Q: How does a nanobody grip a site that mixes greasy side chains, exposed backbone and charges of both signs? The target is hydroxymethylglutaryl-CoA reductase from Desulfurococcaceae, possibly just one domain.

Target: MSVPAIILRRLYVKKSLKNNETGFQFSLKNVLADASLSKPLEITIDDKPVPLDKITLESDSKTILNKDISDTNPVDFALNTLVTIRIEGIRLEPGEHKIVISAVSKEYGPIKFDIKDVVS

Starting nanobody: QVQLVESGGGLVQPGGSLRLSCAASGFTIGNYVMTWVRQAPGKGPEWIAVIFPEEPPQRTDSTKGRFTISRDNAKNTLYLQMTSLKPEDTALYYCAKFGNNKKPTMYRGPGTQVTVSS

Co-folded model of the target and the binder:
């Protein structure tokens, strides 16, 4: 039984979508349950896929390269942890954007959800 | 130990109402995401309601607003208020807890049967 997108959207930190010095970023906070990510995140922005190696995950001053996430090098996403997803090389125009996030959890299997937010 | 025990099911006529209860022990229900799931004969499980910590009662989109999930933190109990019941609502209903367990799935109870028929 897969976790439905309406529940998964609660992970998204509202108003966290913004441009930064190298591209853009947004944040997720784990308000659901402990999880271990076992594959690289797959992200689309406005229906355009982001290359896996242009994504990094930041948490508690630790930086994790998305492309390095694997079954043998999993990433823990513990309950109440805040993670910022940084995407290199794409600058967002002002206004609303759609982001689709796909991940694989050891505990819950494939998860997928979409959000819309305005660049702040 | 975490335990969830559902009650309040039974036989009801179409158009009727029931309130399901889920009594929790071993944890504080108000600190966790709580859900109701149903399983009809011959079908897979269906997530029907979710309530997050600090949220007021929530209507369910999957039932077009006919059901409402709520909790009473003083009684450590989760509720599902069901109205305008239809035969397709016949199912085993169980509550489930999200949260800080190790690898297995969410905690759930054994369920309470709801049967809607004339």

A: It has to bury the greasy parts without stranding polar groups. All structures and outcomes here are computed rather than measured. Numbering runs sequentially along each chain, not by an antibody scheme, and mutations go into the working design, the best nanobody so far.

Q: Is F98I with N100R worse at binding than the start?

A: Yes, it's predicted to be worse. In the starting CDR3, F98 rests against target V3 and L32, and N100 against target L79. The variant has no reliable pose, so its contacts can't explain the loss.

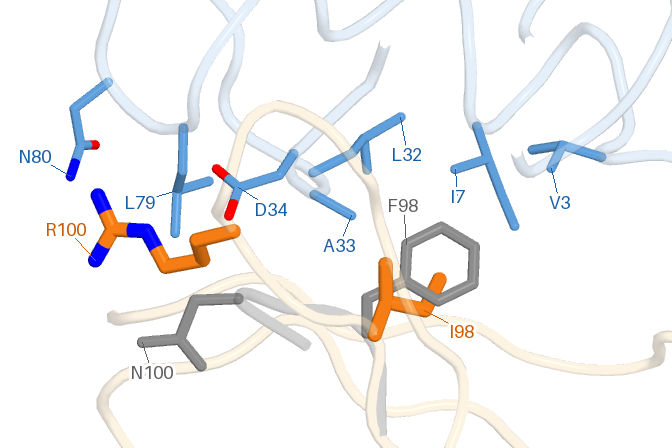
F98I and N100R overlaid on the earlier pose near target V3, L32 and L79, with old side chains gray, new ones orange and target residues blue. Throughout, dashed lines are the polar contacts of just the one model drawn; the text follows the consensus of the predictions, so the two can differ.

Q: What happens with F52D and F98L?

A: Predicted binding weakens. F52 in CDR2 normally lies against target R10, V31 and L32. Removing two aromatic rings may cost hydrophobic packing, but this pose is also uncertain. The start remains the working design.

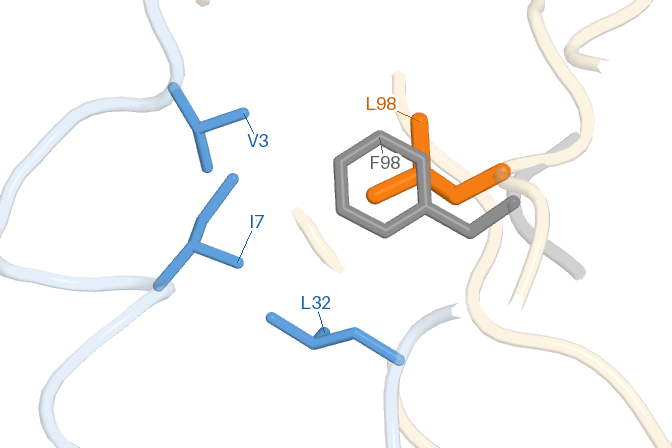
F98L overlaid on the earlier pose near target V3, I7 and L32.

Q: Better, worse or a tie for P53R with M106F?

A: Better, as modelled, and both are kept. Neither old residue holds a steady contact. Now R53 meets target L79 and hydrogen-bonds to target N80, while F106 settles against target V3 and Y108. Either mutation could supply the gain.

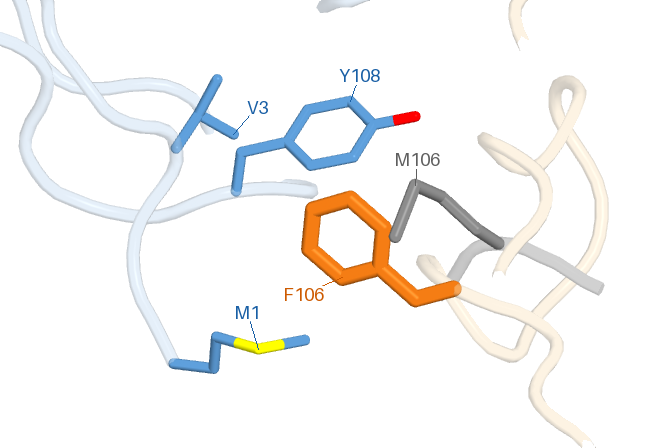
M106F near target M1, V3 and Y108.

Q: Should N101R with T105P be avoided?

A: No, the pair boosts predicted binding and carries forward. N101 only leans on target D34. The longer, cationic R101 adds salt bridges to target D76 and E107, and hydrogen bonds to target S36 and the A35 backbone. P105 trades threonine's contact with target E107 for a backbone hydrogen bond to target Y108.

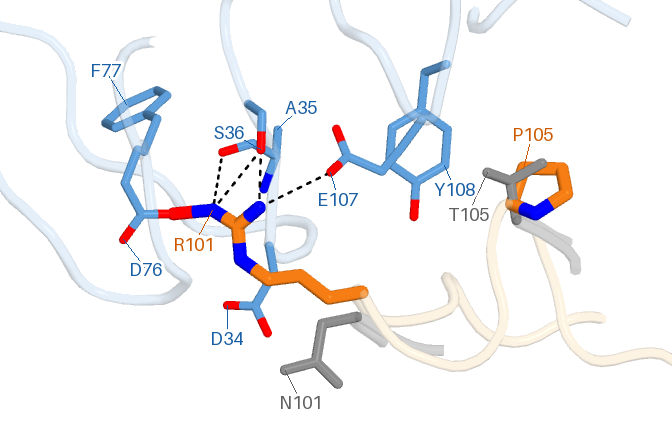
N101R and T105P near target D34, D76, E107 and Y108.

Q: Does N100W with R101K favour binding or disfavour it?

A: The prediction disfavours it. N100 only grazes target D34, and W100 finds no steady partner. K101 keeps the charge but loses all of arginine's contacts, suggesting that charge alone is insufficient, though tryptophan may share the blame.

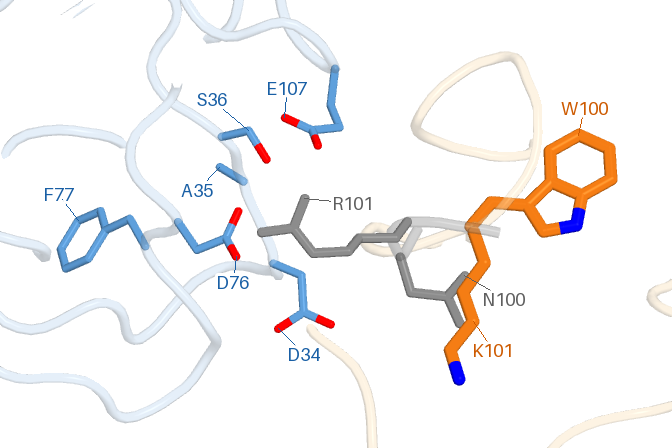
R101K and N100W near target D34, D76 and E107.

Q: Should F98N with R101K go into affinity maturation?

A: No, expected binding falls sharply. The pair removes both the arginine and a ring seated among target V3, L32, A33 and Y108. No trustworthy pose shows what the replacements do.

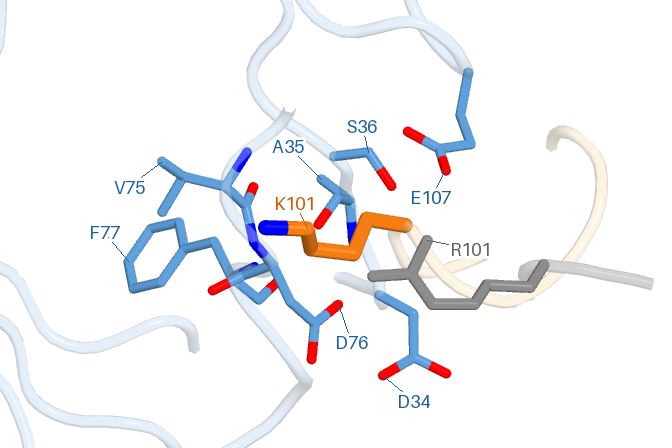
R101K overlaid on the earlier pose near target D34, D76 and E107.

Q: Is R101S with F106M worse than the working design?

A: Yes, it's computed to be worse. Short S101 merely brushes target D34, with no salt bridges. M106 skims target M1 and Y108, where phenylalanine sits snugly. R101 and F106 stay.

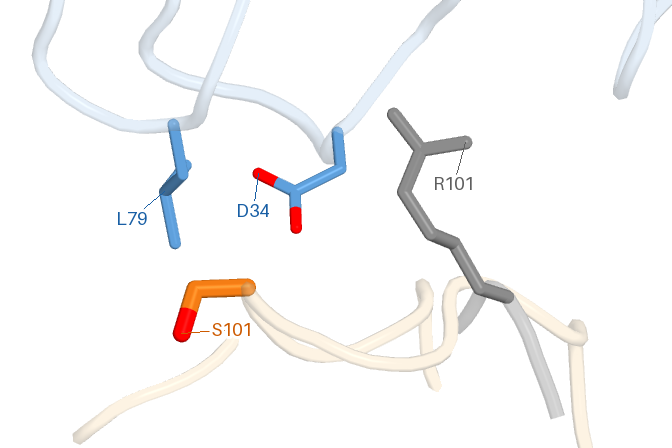
R101S near target D34 and L79, with the old binder overlaid on the new pose.

Q: What happens if we go with V33A and Q58L?

A: Predicted binding improves, and both join the working design. A33 in CDR1 keeps valine's contact with target L32. Unlike Q58, L58 lies along the target helix at I6, I7 and R10, plausibly burying greasy surface. Target R10 exchanges its salt bridge with binder E55 for hydrogen bonds to the binder's P56 and P57 backbone.

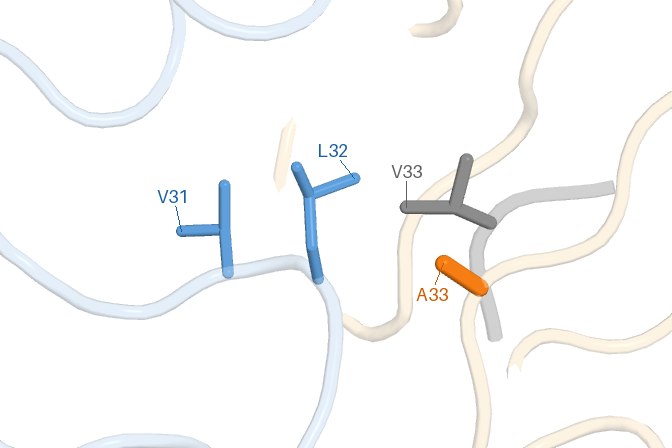
V33A near target V31 and L32.

Q: How would you tag V50F: better, worse or tie?

A: Worse, by prediction. V50 already touches target I7. The ring also reaches target L32, but binder F52 loses target R10 and L32, and binder P57 loses its hydrogen bond. The extra bulk probably crowds its neighbours.

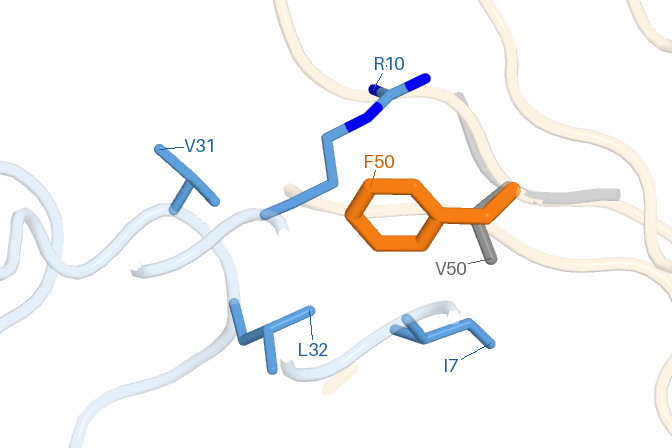
V50F near target I7, R10, V31 and L32.

Q: Should G30R be avoided?

A: Not necessarily; it's predicted to be neutral. Neither glycine nor arginine at this CDR1 position steadily engages the target, and the mutation isn't kept.

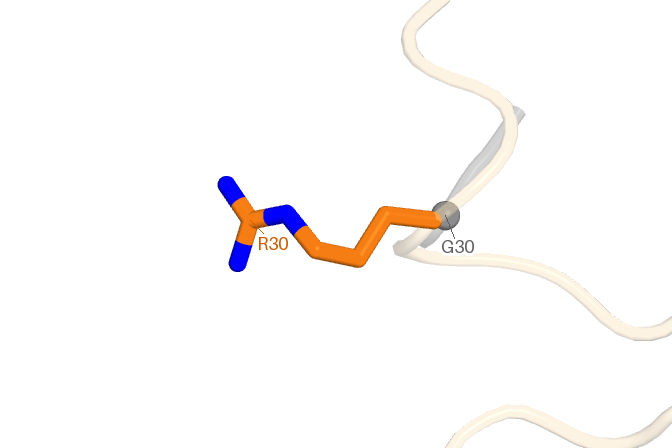
G30R, with no target residue close enough to draw.

Q: Does L58A with K103E favour binding or disfavour it?

A: Neither, in the model, so the working design stands. A58 keeps target R10 but gives up I6 and I7, while position 103 has no steady partner either way. New contacts from binder W47, F98 and R101 may compensate, so leucine's full reach seems dispensable.

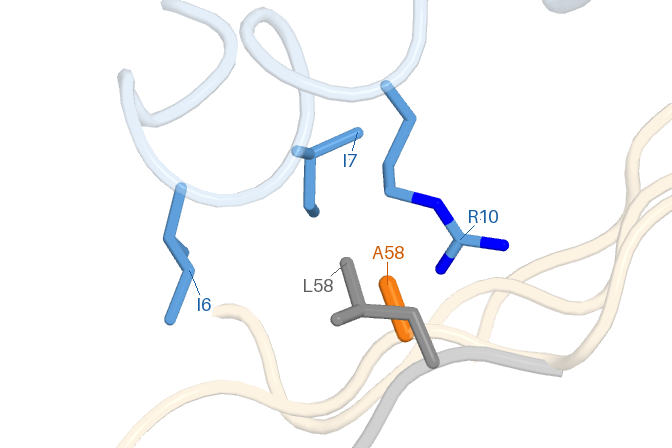
L58A near target I6, I7 and R10.

Q: Do L58Q and P105T belong in affinity maturation?

A: No, together they severely undermine predicted binding. Q58 lets go of the target helix, and T105 of target E107 and Y108. Target R10 returns from the binder's backbone to binder E55. Two patches loosen at once, so neither reversion can be singled out.

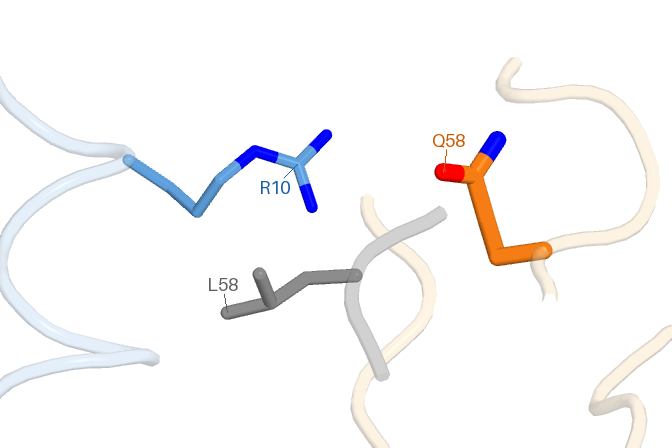
L58Q near target R10, with the old binder overlaid on the new pose.

Q: Is G30R with K103E worse than the working design?

A: No, their predicted binding is comparable. Neither position has a lasting target contact before or after, which probably explains why the charge changes matter little. Neither is adopted.

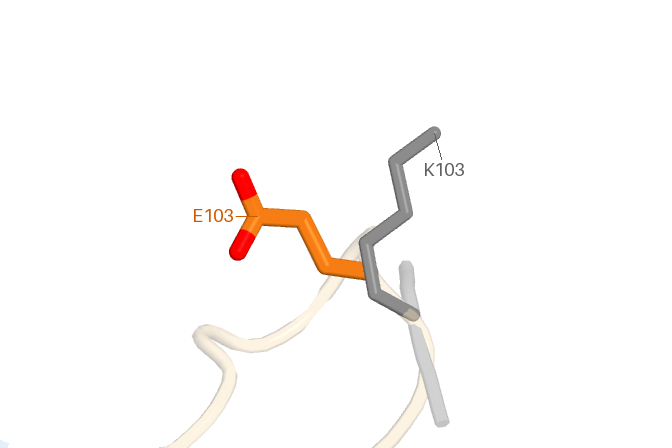
K103E, with no target residue close enough to draw.

Q: What happens with P56D and G99Y?

A: Modelled binding gets much weaker. D56 swaps a backbone hydrogen bond to target R10 for a salt bridge. Y99 touches target E107 but loses glycine's backbone bond to target Y108. Replacing proline and glycine may reshape both loops, though the cause isn't isolated.

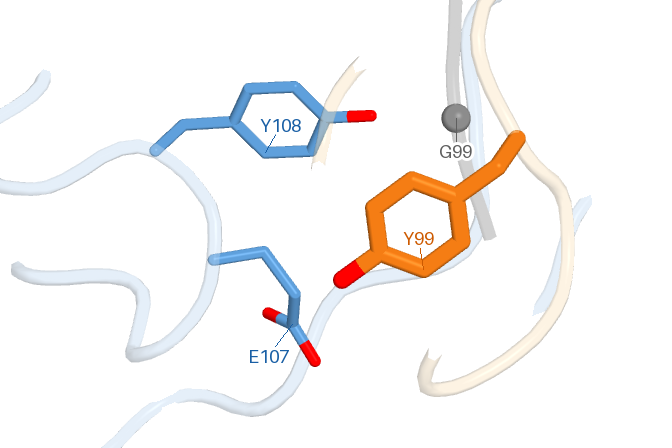
G99Y near target E107 and Y108.

Q: Better, worse or a tie for G99L?

A: Better, by prediction, and it's kept. L99 only brushes target A33 and D34, and binder positions 99 and 105 lose their backbone bonds to target Y108. However, N100 gains a hydrogen bond to the target's D34 backbone, while W47 and T60 pick up target S2 and I6, respectively. The benefit looks indirect, perhaps from the loop resettling.

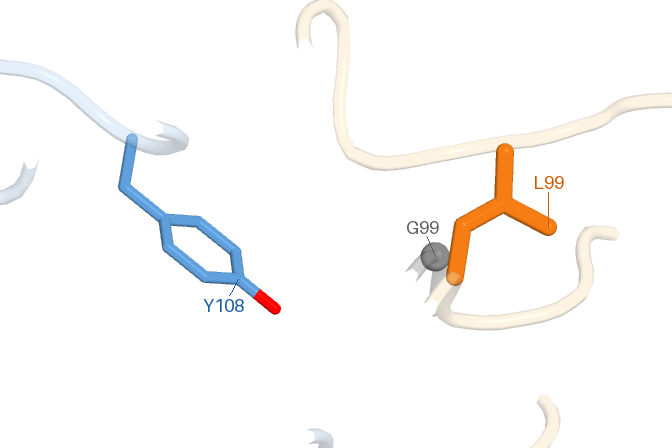
G99L near target Y108.

Q: Should N100R with F106L be avoided?

A: Yes, expected binding drops steeply. R100 forms a salt bridge with target D34 but loses asparagine's hydrogen bond to that residue's backbone. L106 scarcely reaches target M1, whereas F106 covers target M1, V3 and Y108.

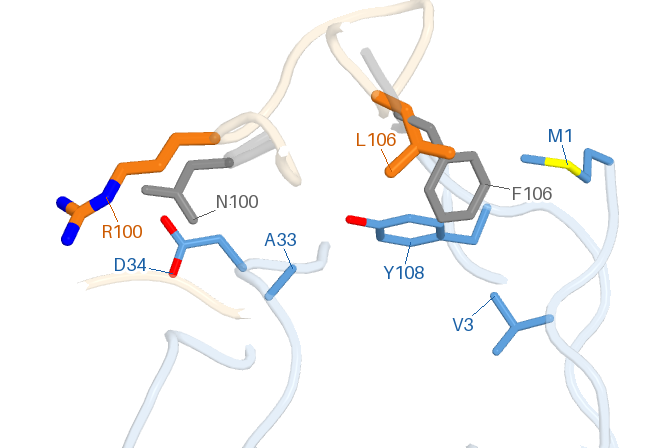
F106L and N100R near target M1, V3, D34 and Y108.

Q: Does N100R alone favour binding or disfavour it?

A: It strongly disfavours predicted binding. The salt bridge forms again, but the target's D34 backbone loses its hydrogen bonds to both binder N100 and the binder's R101 backbone. Compact asparagine apparently allows a close fit that charge pairing can't replace.

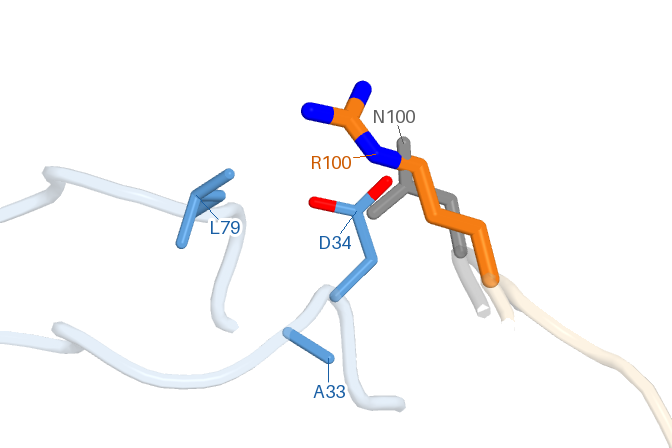
N100R near target A33, D34 and L79.

Q: Should E54R with N100R go into affinity maturation?

A: No, computed binding is far weaker. E54 grazes target N80, while R54 has no steady partner. R100 again pairs with target D34 as the same two hydrogen bonds disappear.

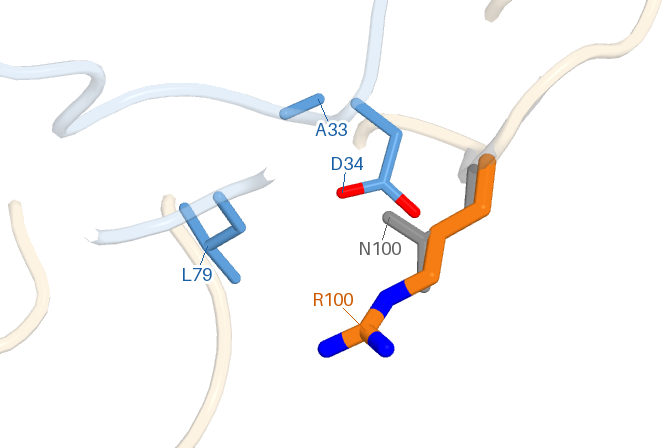
N100R near target A33, D34 and L79.

Q: Is N100R with K103E worse than the working design?

A: Yes, far worse in the prediction. R100 shifts to target L79, and R101 loses its packing and backbone bond with target D34. E103 drops lysine's faint contacts with target K106 and E107. Since K103E appears in two neutral designs, N100R is the likelier cause.

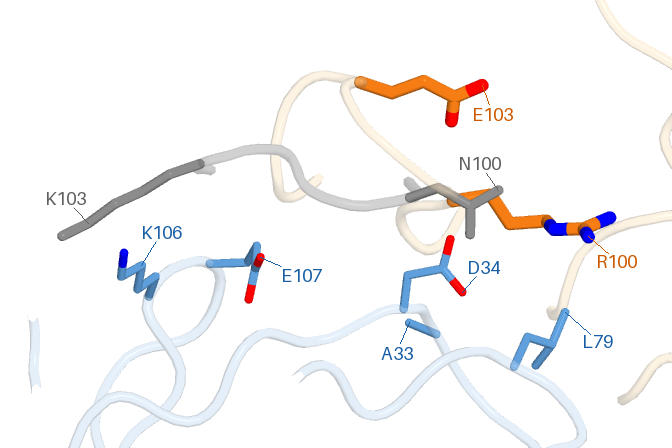
N100R and K103E near target D34, L79, K106 and E107.

Q: Which design comes out best overall?

A: The one carrying V33A, P53R, Q58L, G99L, N101R, T105P and M106F. It's predicted to bind far better than the start, with a confidently modelled interface.

Final nanobody: QVQLVESGGGLVQPGGSLRLSCAASGFTIGNYAMTWVRQAPGKGPEWIAVIFREEPPLRTDSTKGRFTISRDNAKNTLYLQMTSLKPEDTALYYCAKFLNRKKPPFYRGPGTQVTVSS

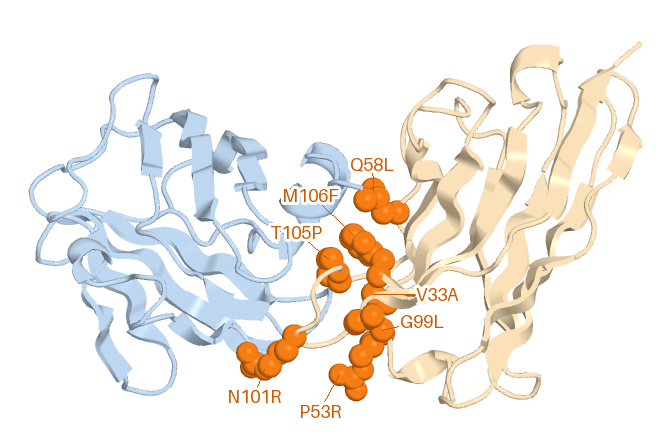
The final complex, with the target pale blue, the binder pale orange and side chains that differ from the start as orange spheres.

Q: So what does this target want from a binder?

A: The predictions favour aromatic cover for its greasy surface: binder W47 over the target's N-terminus, F52 and F98 around target L32, and F106 against target M1, V3 and Y108, with P105 alongside. Against the target helix, they favour a modest valine at binder position 50 and leucine at 58, where alanine also seems tolerated.

On the polar side, they favour N100 and R101 hydrogen-bonding to the target's D34 backbone, with the arginine bridging to target D34 and D76. Leucine at binder position 99 seems to support that arrangement, while positions 30 and 103 tolerate charge changes.

They argue against phenylalanine at 50, arginine at 100 and, on evidence from paired mutations only, replacing F52, F98, R101 or F106. A new salt bridge appears to be a poor trade here when it costs hydrogen bonds to backbone.